Mutating an antibody Fv against a PilZ domain-containing protein

The target is a PilZ domain-containing protein from Bacillales.

Target sequence: MDDSSRKEPFRYVMNQPIECWLELPAGNSGPGAGKLTEGVLLDLSRSGCKVRTSLNLRFTAGDTKLIIHFQLAEDKLQFEGSVRWGWMFGLGQFQYGIRLDLQEAEEEHLLRELEIWTNTRRAQGL

Starting heavy (HC) and light (LC) chains, each numbered sequentially: VH: QVQLVQSGAEVRKPGASVKVSCKASGDSFRLYAYSWVRQAPGQGLEWMGGILVYWGVTNYAQAFQGRVTITANESTSTAYMELSSLRSEDTAIYYCARGDDEDPYLDYWGAGTLVTVSS VL: DIQMTQSPSTLSASIGDRVTITCRASEGVNDDLAWYQQKPGKAPKLLIYKASNLYSGAPSRFSGSGSGTDFTLTISSLQPDDFATYYCQQSWFSPFTFGGGTKLEIK

Folding the sequences together gives this model.
């Protein structure tokens, strides 16, 4: 009956954004290389996410790899990803689309944490 | 199968403002970014700005910064572009277009709205 | 803003010719480049996304290549329906700027 995009199996919008941290790998020459920068996780699927941060990743064209850290439910998660696009707004704020480069075990771990998180929200009427 | 339906042609005098609407059919309006692209007669395409609907976040091309305002109304699935302090060189067709929620290339376009600025 | 430079601005070719159009970005944009076709009086249509991926419904005679700053759109065998103006657009970082366009005229 109702085939809204909420039924798409691989993407969930975070009505309450979740804190995350972005890490540029050692050897990257851009601002923020070698340290964690705070951001917020805006949506998530098994293959990607959107984040907001003050970290400027425009210079990473050609080497878009990063590591994203966040916690949905029980476990802290850490994944490699690649920046797909950037949207600059406001005073030094950016929103990014990130592809997650997950190994099979990492994908299974993410999906377990997602299930716990979604069940908790359902139980709370969210 | 989204369709983007734009408001009708407008005529304005220099110094006025114009507000063009873009109503999206289909589901999940809030999950998409909407861009505004203009084309003056005989000229190329010019990205003016866009909005990330869910978060209400906008970005504008430098040439339009300070004159353009882009908004969205989720309850009516409608994006808006308002251009102020109009000049004759603002005479153009104004398109709305929608990107994919993963990538910002523009795969759905409205038919365009002609705005004519004449004294 | 990232500057996108297309060449040539106008191109004349015969039916059956192989045609190439180029686009250069002022700084690296990865493979985040789209190509559009626009016919007179119509809205643009997406042909190619991410430099080399043919959009659903676009003719297979269209192909794209390149990464970084230099990109090419190729039409392998020009057809009468290909008379149009072609635009590149970088999709890496906002503002998502367009090239100046290439008008393809068929002899």

Every structure and binding outcome here is a computed prediction, not an assay result.

1. Does HC D101E + LC F93T help, hurt or do nothing? It is predicted to hurt badly. In the starting design, our baseline, HC D101 forms a salt bridge with target R11, and LC F93 in CDR-L3 lies against target R58, G86, F94 and Y96. Threonine probably cannot cover that patch, but the variant has no reliable pose to confirm this.

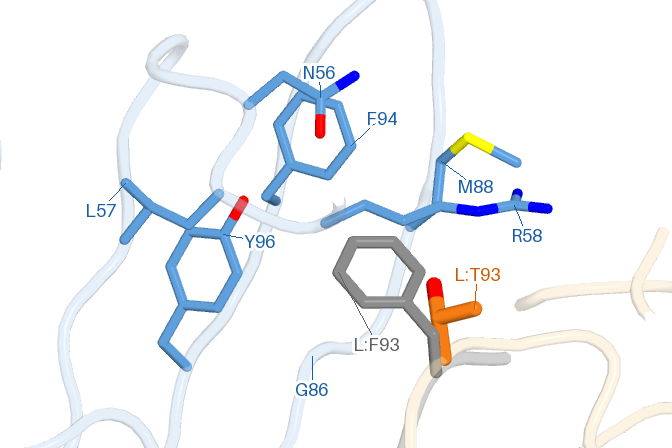
LC F93T is overlaid on the baseline pose near target R58, F94 and Y96, with the old side chain gray, the new one orange and the target blue. The close-ups each come from a single predicted structure, whose polar contacts are dashed; the text counts only contacts that most of the models share.

2. With LC D32W + LC W92L, does binding drop? Yes, predicted binding drops steeply. LC W92 spreads across target R58, A61, T64, V83, R84 and W85, whereas leucine keeps only the backbone hydrogen bond to target G86. The new CDR-L1 tryptophan meets target R84 and bonds to its backbone, but apparently cannot make up for the lost surface.

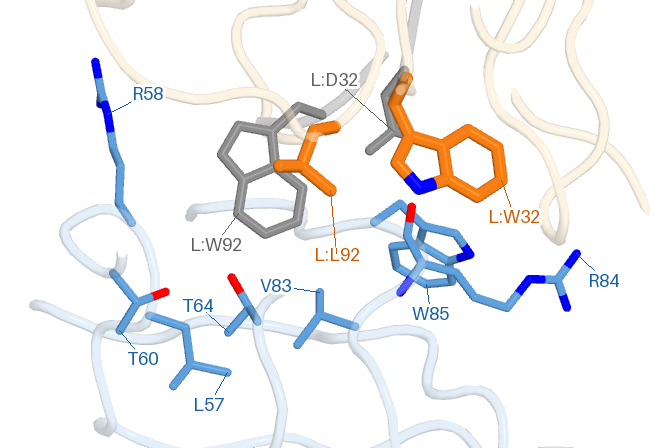
LC W92L and LC D32W are shown with target R58, T64, V83, R84 and W85.

3. Would LC N30S + LC D31E make a better or a worse binder? A worse one, by prediction. Serine still touches target A61 but loses the asparagine's hydrogen bond to the target G62 backbone, and LC W92 leaves target T64. LC 31 has no steady contact either way, so the shorter side chain at LC 30 is the likelier cause.

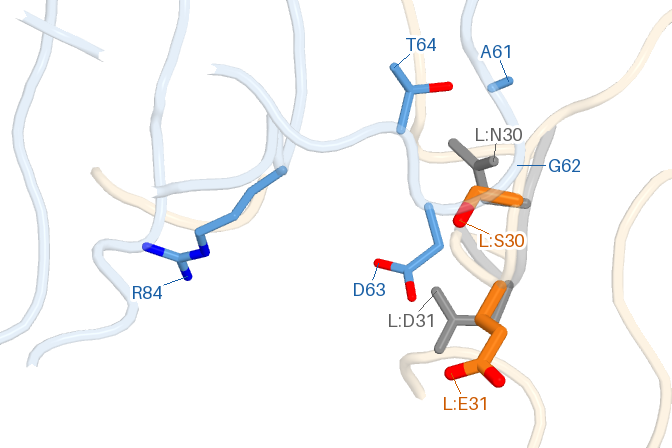
LC N30S and LC D31E are shown near target A61, G62 and T64.

4. Would HC L52K + LC F93Y leave binding unaffected? No, it is expected to fall sharply, and no dependable pose emerges. HC L52 in CDR-H2 rests against target W87 and Q95. Lysine brings a charge to that contact, while tyrosine adds a hydroxyl to the ring at LC 93. Either polar group could be costly to bury.

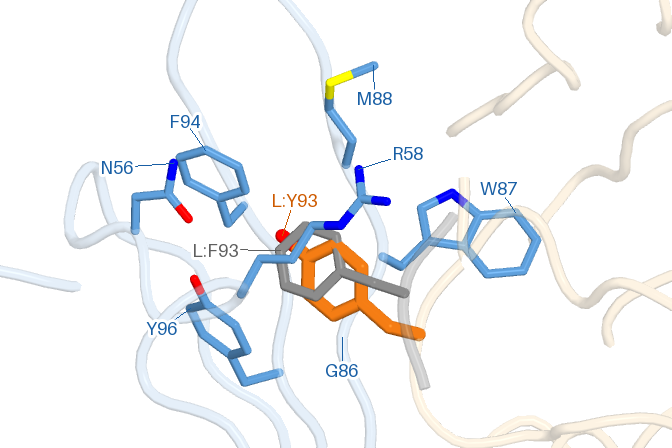
LC F93Y is shown among target R58, G86, F94 and Y96.

5. Is LC S91F + LC F93L expected to increase affinity? No, a large decrease is expected. LC S91 only grazes target R84 and W85, and may lack room for a ring. Leucine keeps LC 93 hydrophobic but gives up its flat face. Without a trustworthy pose, both explanations remain guesses.

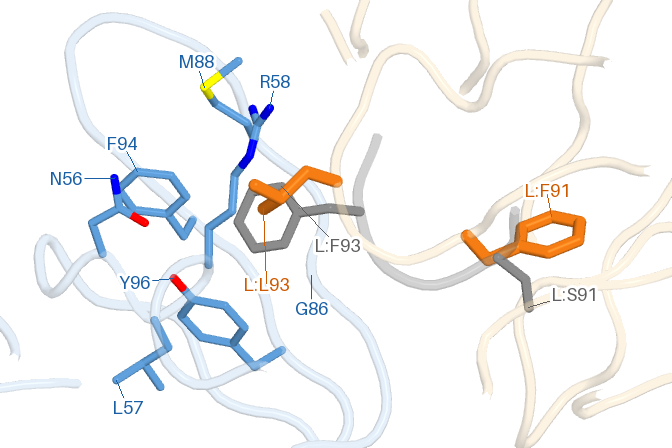
LC F93L and LC S91F are overlaid on the baseline pose near target R58, F94 and Y96.

6. Does HC D27E + LC V29G favour or disfavour binding? The prediction disfavours it. HC 27 makes no steady contact. LC V29 only brushes target A61, while glycine forms backbone hydrogen bonds with target T60 and G62. Yet HC A33 leaves target W87, and HC D103 loses its salt bridge to target R84. A locally attractive bond may come with a poorer fit elsewhere.

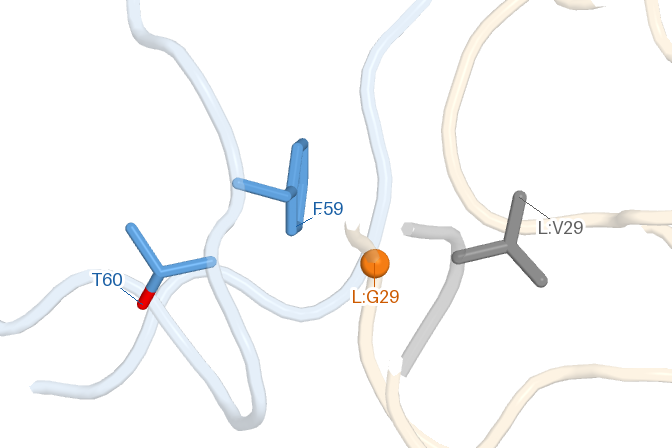
LC V29G is shown beside target F59 and T60.

7. Is HC W55Y + HC P104M helpful, harmful or neutral? It is predicted to help, and both mutations enter the baseline. In CDR-H2, tyrosine keeps the tryptophan's contacts with target L42 and Q95, reaches target K50 and hydrogen-bonds to target D43. In CDR-H3, methionine extends the proline's contact with target W85 to W87. A hydroxyl plausibly suits the polar patch and a flexible hydrophobic chain the tryptophans, but we cannot divide the credit.

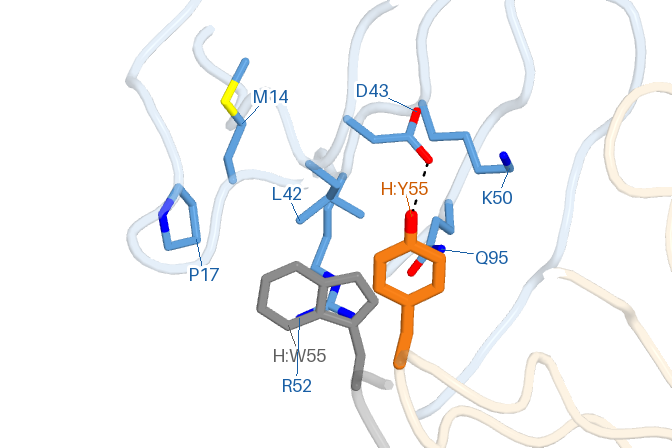
HC W55Y is shown with target L42, D43, K50 and Q95.

8. Does binding fall with HC L52M + LC F93G? Yes, it falls a long way in the model. Methionine retains the leucine's contacts with target W85, W87 and Q95. Glycine, however, gives up target R58, F94 and Y96, and LC E27 loses its salt bridge to target R58. The missing ring is the more obvious suspect.

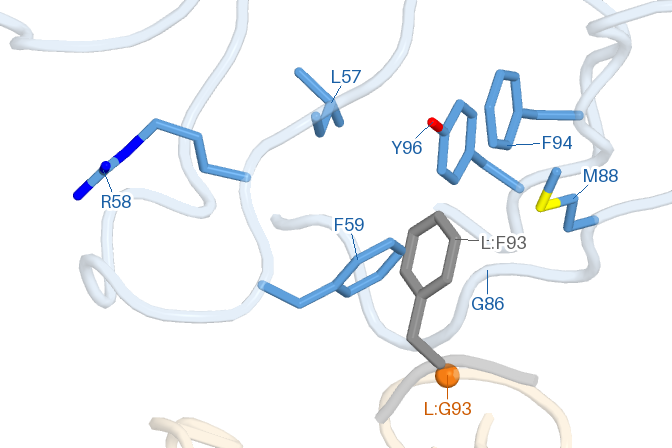
LC F93G is shown with target R58, G86, F94 and Y96.

9. Is the binder better or worse with HC T58G + LC D32Y? It is predicted to be worse. HC 58 is marginal before and after. LC D32 forms a salt bridge with target R84 in this baseline, which tyrosine trades for contact with that arginine and a hydrogen bond to the target V83 backbone. Neighbouring LC W92 loses target A61 and W85, so the ring may be crowding it.

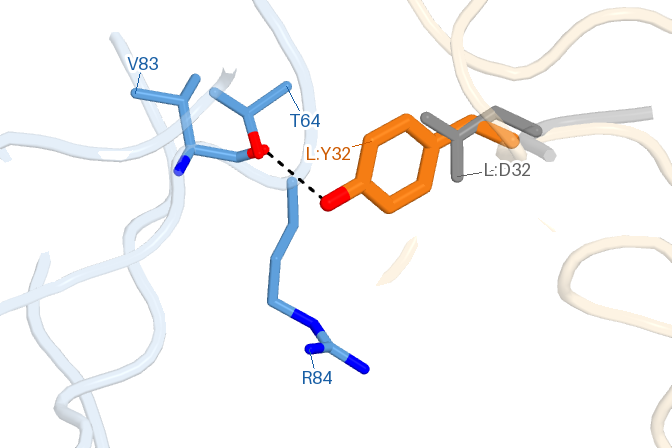
LC D32Y is shown with target T64, V83 and R84.

10. Is it true that HC Y54R + LC W92K would make no difference? No, modelled binding drops greatly. Arginine stays against target V13 but loses the tyrosine's hydrogen bond to target N15. Lysine bonds to the backbone at target G62 and G86 but, like leucine earlier, forfeits the tryptophan's broad contact. Added positive charge may also sit poorly near target R58 and R84.

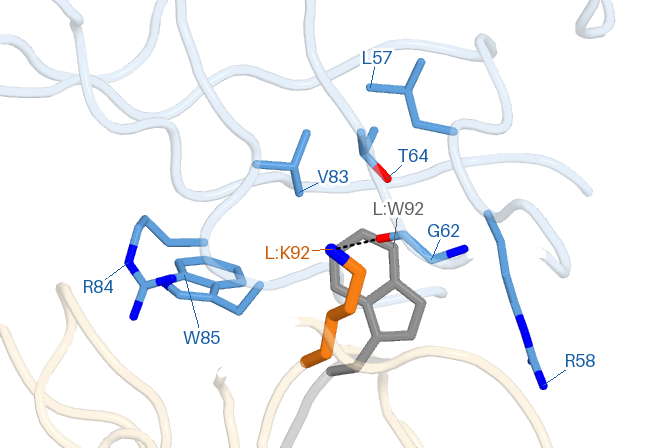
LC W92K is shown with target R58, G62, V83, R84 and W85.

11. Should we expect higher affinity from LC F93W + LC S94T? Yes, an increase is expected, and both mutations join the baseline. Tryptophan keeps the phenylalanine's contacts and adds target L57 and M88. Threonine preserves the serine's hydrogen bonds to the backbone of target G86 and M88, and also touches target W87. Together they seem to add nonpolar surface without disturbing the pairing of CDR-L3 with the target strand.

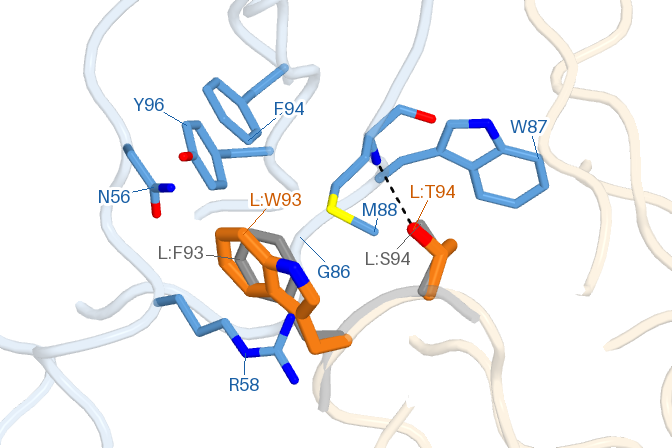
LC F93W and LC S94T are shown with target G86, W87, M88, F94 and Y96.

12. Is binding favoured or disfavoured by HC L52F + LC F96K? It is strongly disfavoured in the prediction, with no convincing pose. HC L52 and LC F96 both touch target W87 in the baseline. A bulkier ring at the first and a charge at the second could each spoil the hydrophobic seat for that tryptophan.

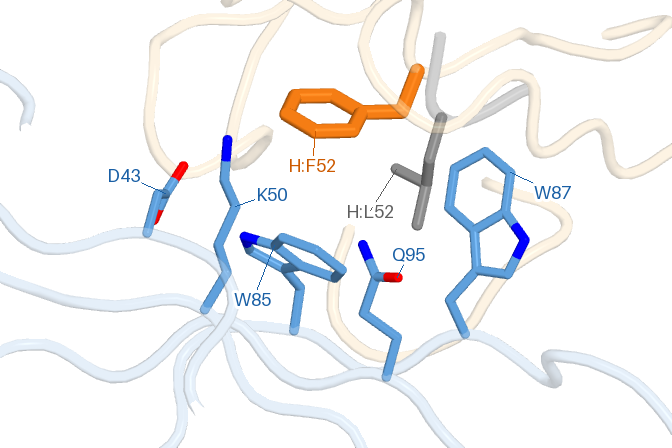
HC L52F is shown near target W85, W87 and Q95.

13. Does HC L52I + LC T94S help, hurt or change nothing? It hurts predicted binding. Isoleucine touches the same target residues as leucine. Restoring serine keeps the hydrogen bonds but loses contact with target W87. That suggests threonine's methyl group is useful, though isoleucine's different branching could also matter.

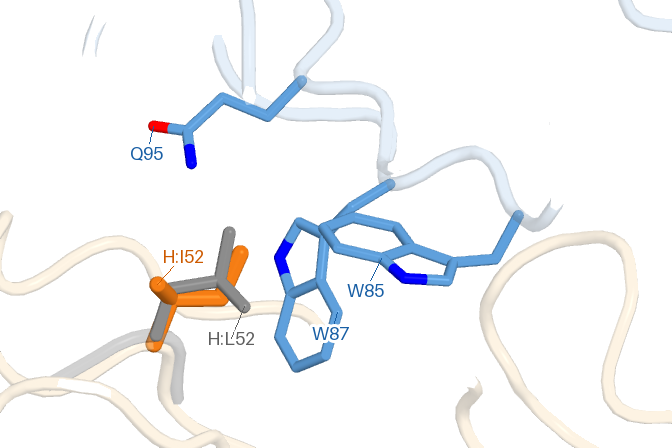
HC L52I is shown with target W85, W87 and Q95.

14. Does binding drop with HC D107T + LC Y49W? No, predicted binding holds about steady, and the baseline stays. Neither original residue has a steady target contact. The framework tryptophan now lies against target M1, which the CDR-H3 threonine just grazes, while LC D32 loses its salt bridge to target R84. Chain ends are often mobile, so touching this one may be worth little.

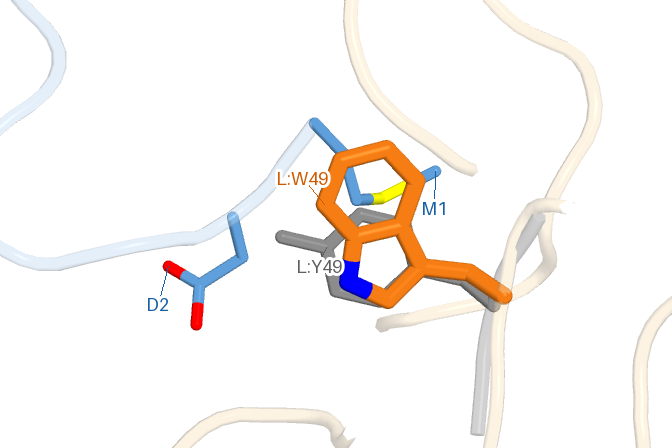
LC Y49W is shown beside target M1 and D2.

15. Does HC N59I + LC D32E give a better or a worse binder? A much worse one, as computed. Glutamate keeps the salt bridge to target R84. Isoleucine still touches target W87 but cannot make the asparagine's hydrogen bond to the target M88 backbone. LC W92 also loses target W85, and LC W93 loses target M88, so either mutation may have unsettled CDR-L3.

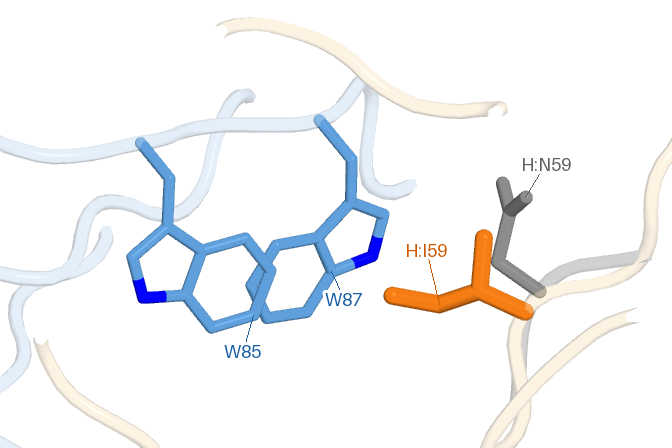
HC N59I is shown near target W85 and W87, with the old binder overlaid on the new pose.

16. Would HC N59W + LC W93Y leave binding as it is? No, a large fall is predicted, and the pose is uncertain. Tryptophan replaces the small amide that bonds to target M88, while tyrosine offers a smaller ring at LC 93. Both pairs containing that tyrosine fare poorly, hinting that an aromatic ring alone is not enough.

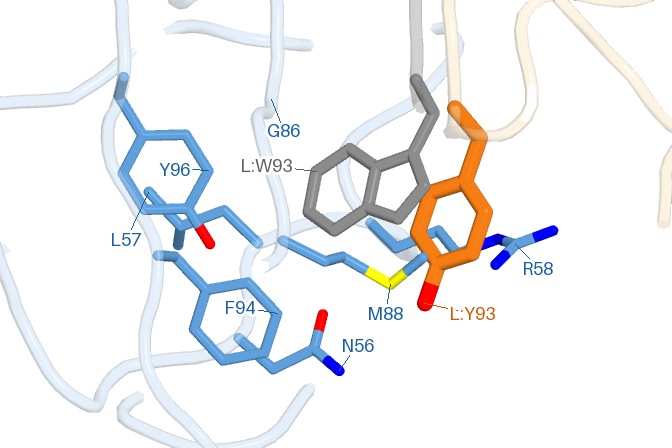
LC W93Y is overlaid on the baseline pose near target L57, R58, M88, F94 and Y96.

The best design carries HC W55Y + HC P104M + LC F93W + LC S94T. It has a confidently modelled interface and is predicted to bind far better than the start.

Final sequences: VH: QVQLVQSGAEVRKPGASVKVSCKASGDSFRLYAYSWVRQAPGQGLEWMGGILVYYGVTNYAQAFQGRVTITANESTSTAYMELSSLRSEDTAIYYCARGDDEDMYLDYWGAGTLVTVSS VL: DIQMTQSPSTLSASIGDRVTITCRASEGVNDDLAWYQQKPGKAPKLLIYKASNLYSGAPSRFSGSGSGTDFTLTISSLQPDDFATYYCQQSWWTPFTFGGGTKLEIK

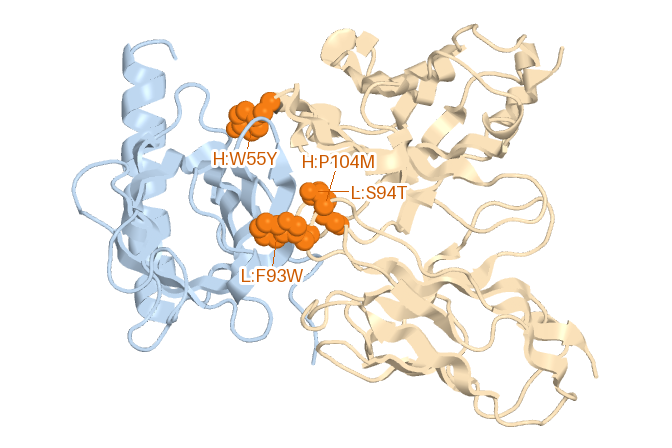
The final complex shows the target in pale blue, the binder in pale orange and the side chains that differ from the start as orange spheres.

So what does this target want? The mutations came in pairs, so single-position preferences are inferences, but the predictions favour a binder built around the target strand from V83 to M88. They favour tryptophans at LC 92 and LC 93 for broad contact, and threonine at LC 94, with LC 92 and LC 94 pairing with the target G86 backbone. Target W87 is best surrounded by hydrophobic side chains: HC A33, L52 and M104, and LC F96.

Around that core, the predictions favour HC N59 and LC N30 for hydrogen bonds to the target backbone, and tyrosines at HC 54 and HC 55, the latter bonding to the target L42 backbone in the final model. Acidic residues suit the target's arginines: HC E102 for R11, HC D103 and LC D32 for R84, and LC E27 for R58.

The predictions argue against shrinking LC 92 or LC 93, putting tyrosine at LC 93, placing lysine in the hydrophobic core, and replacing HC L52, HC N59 or LC D32, even with something similar.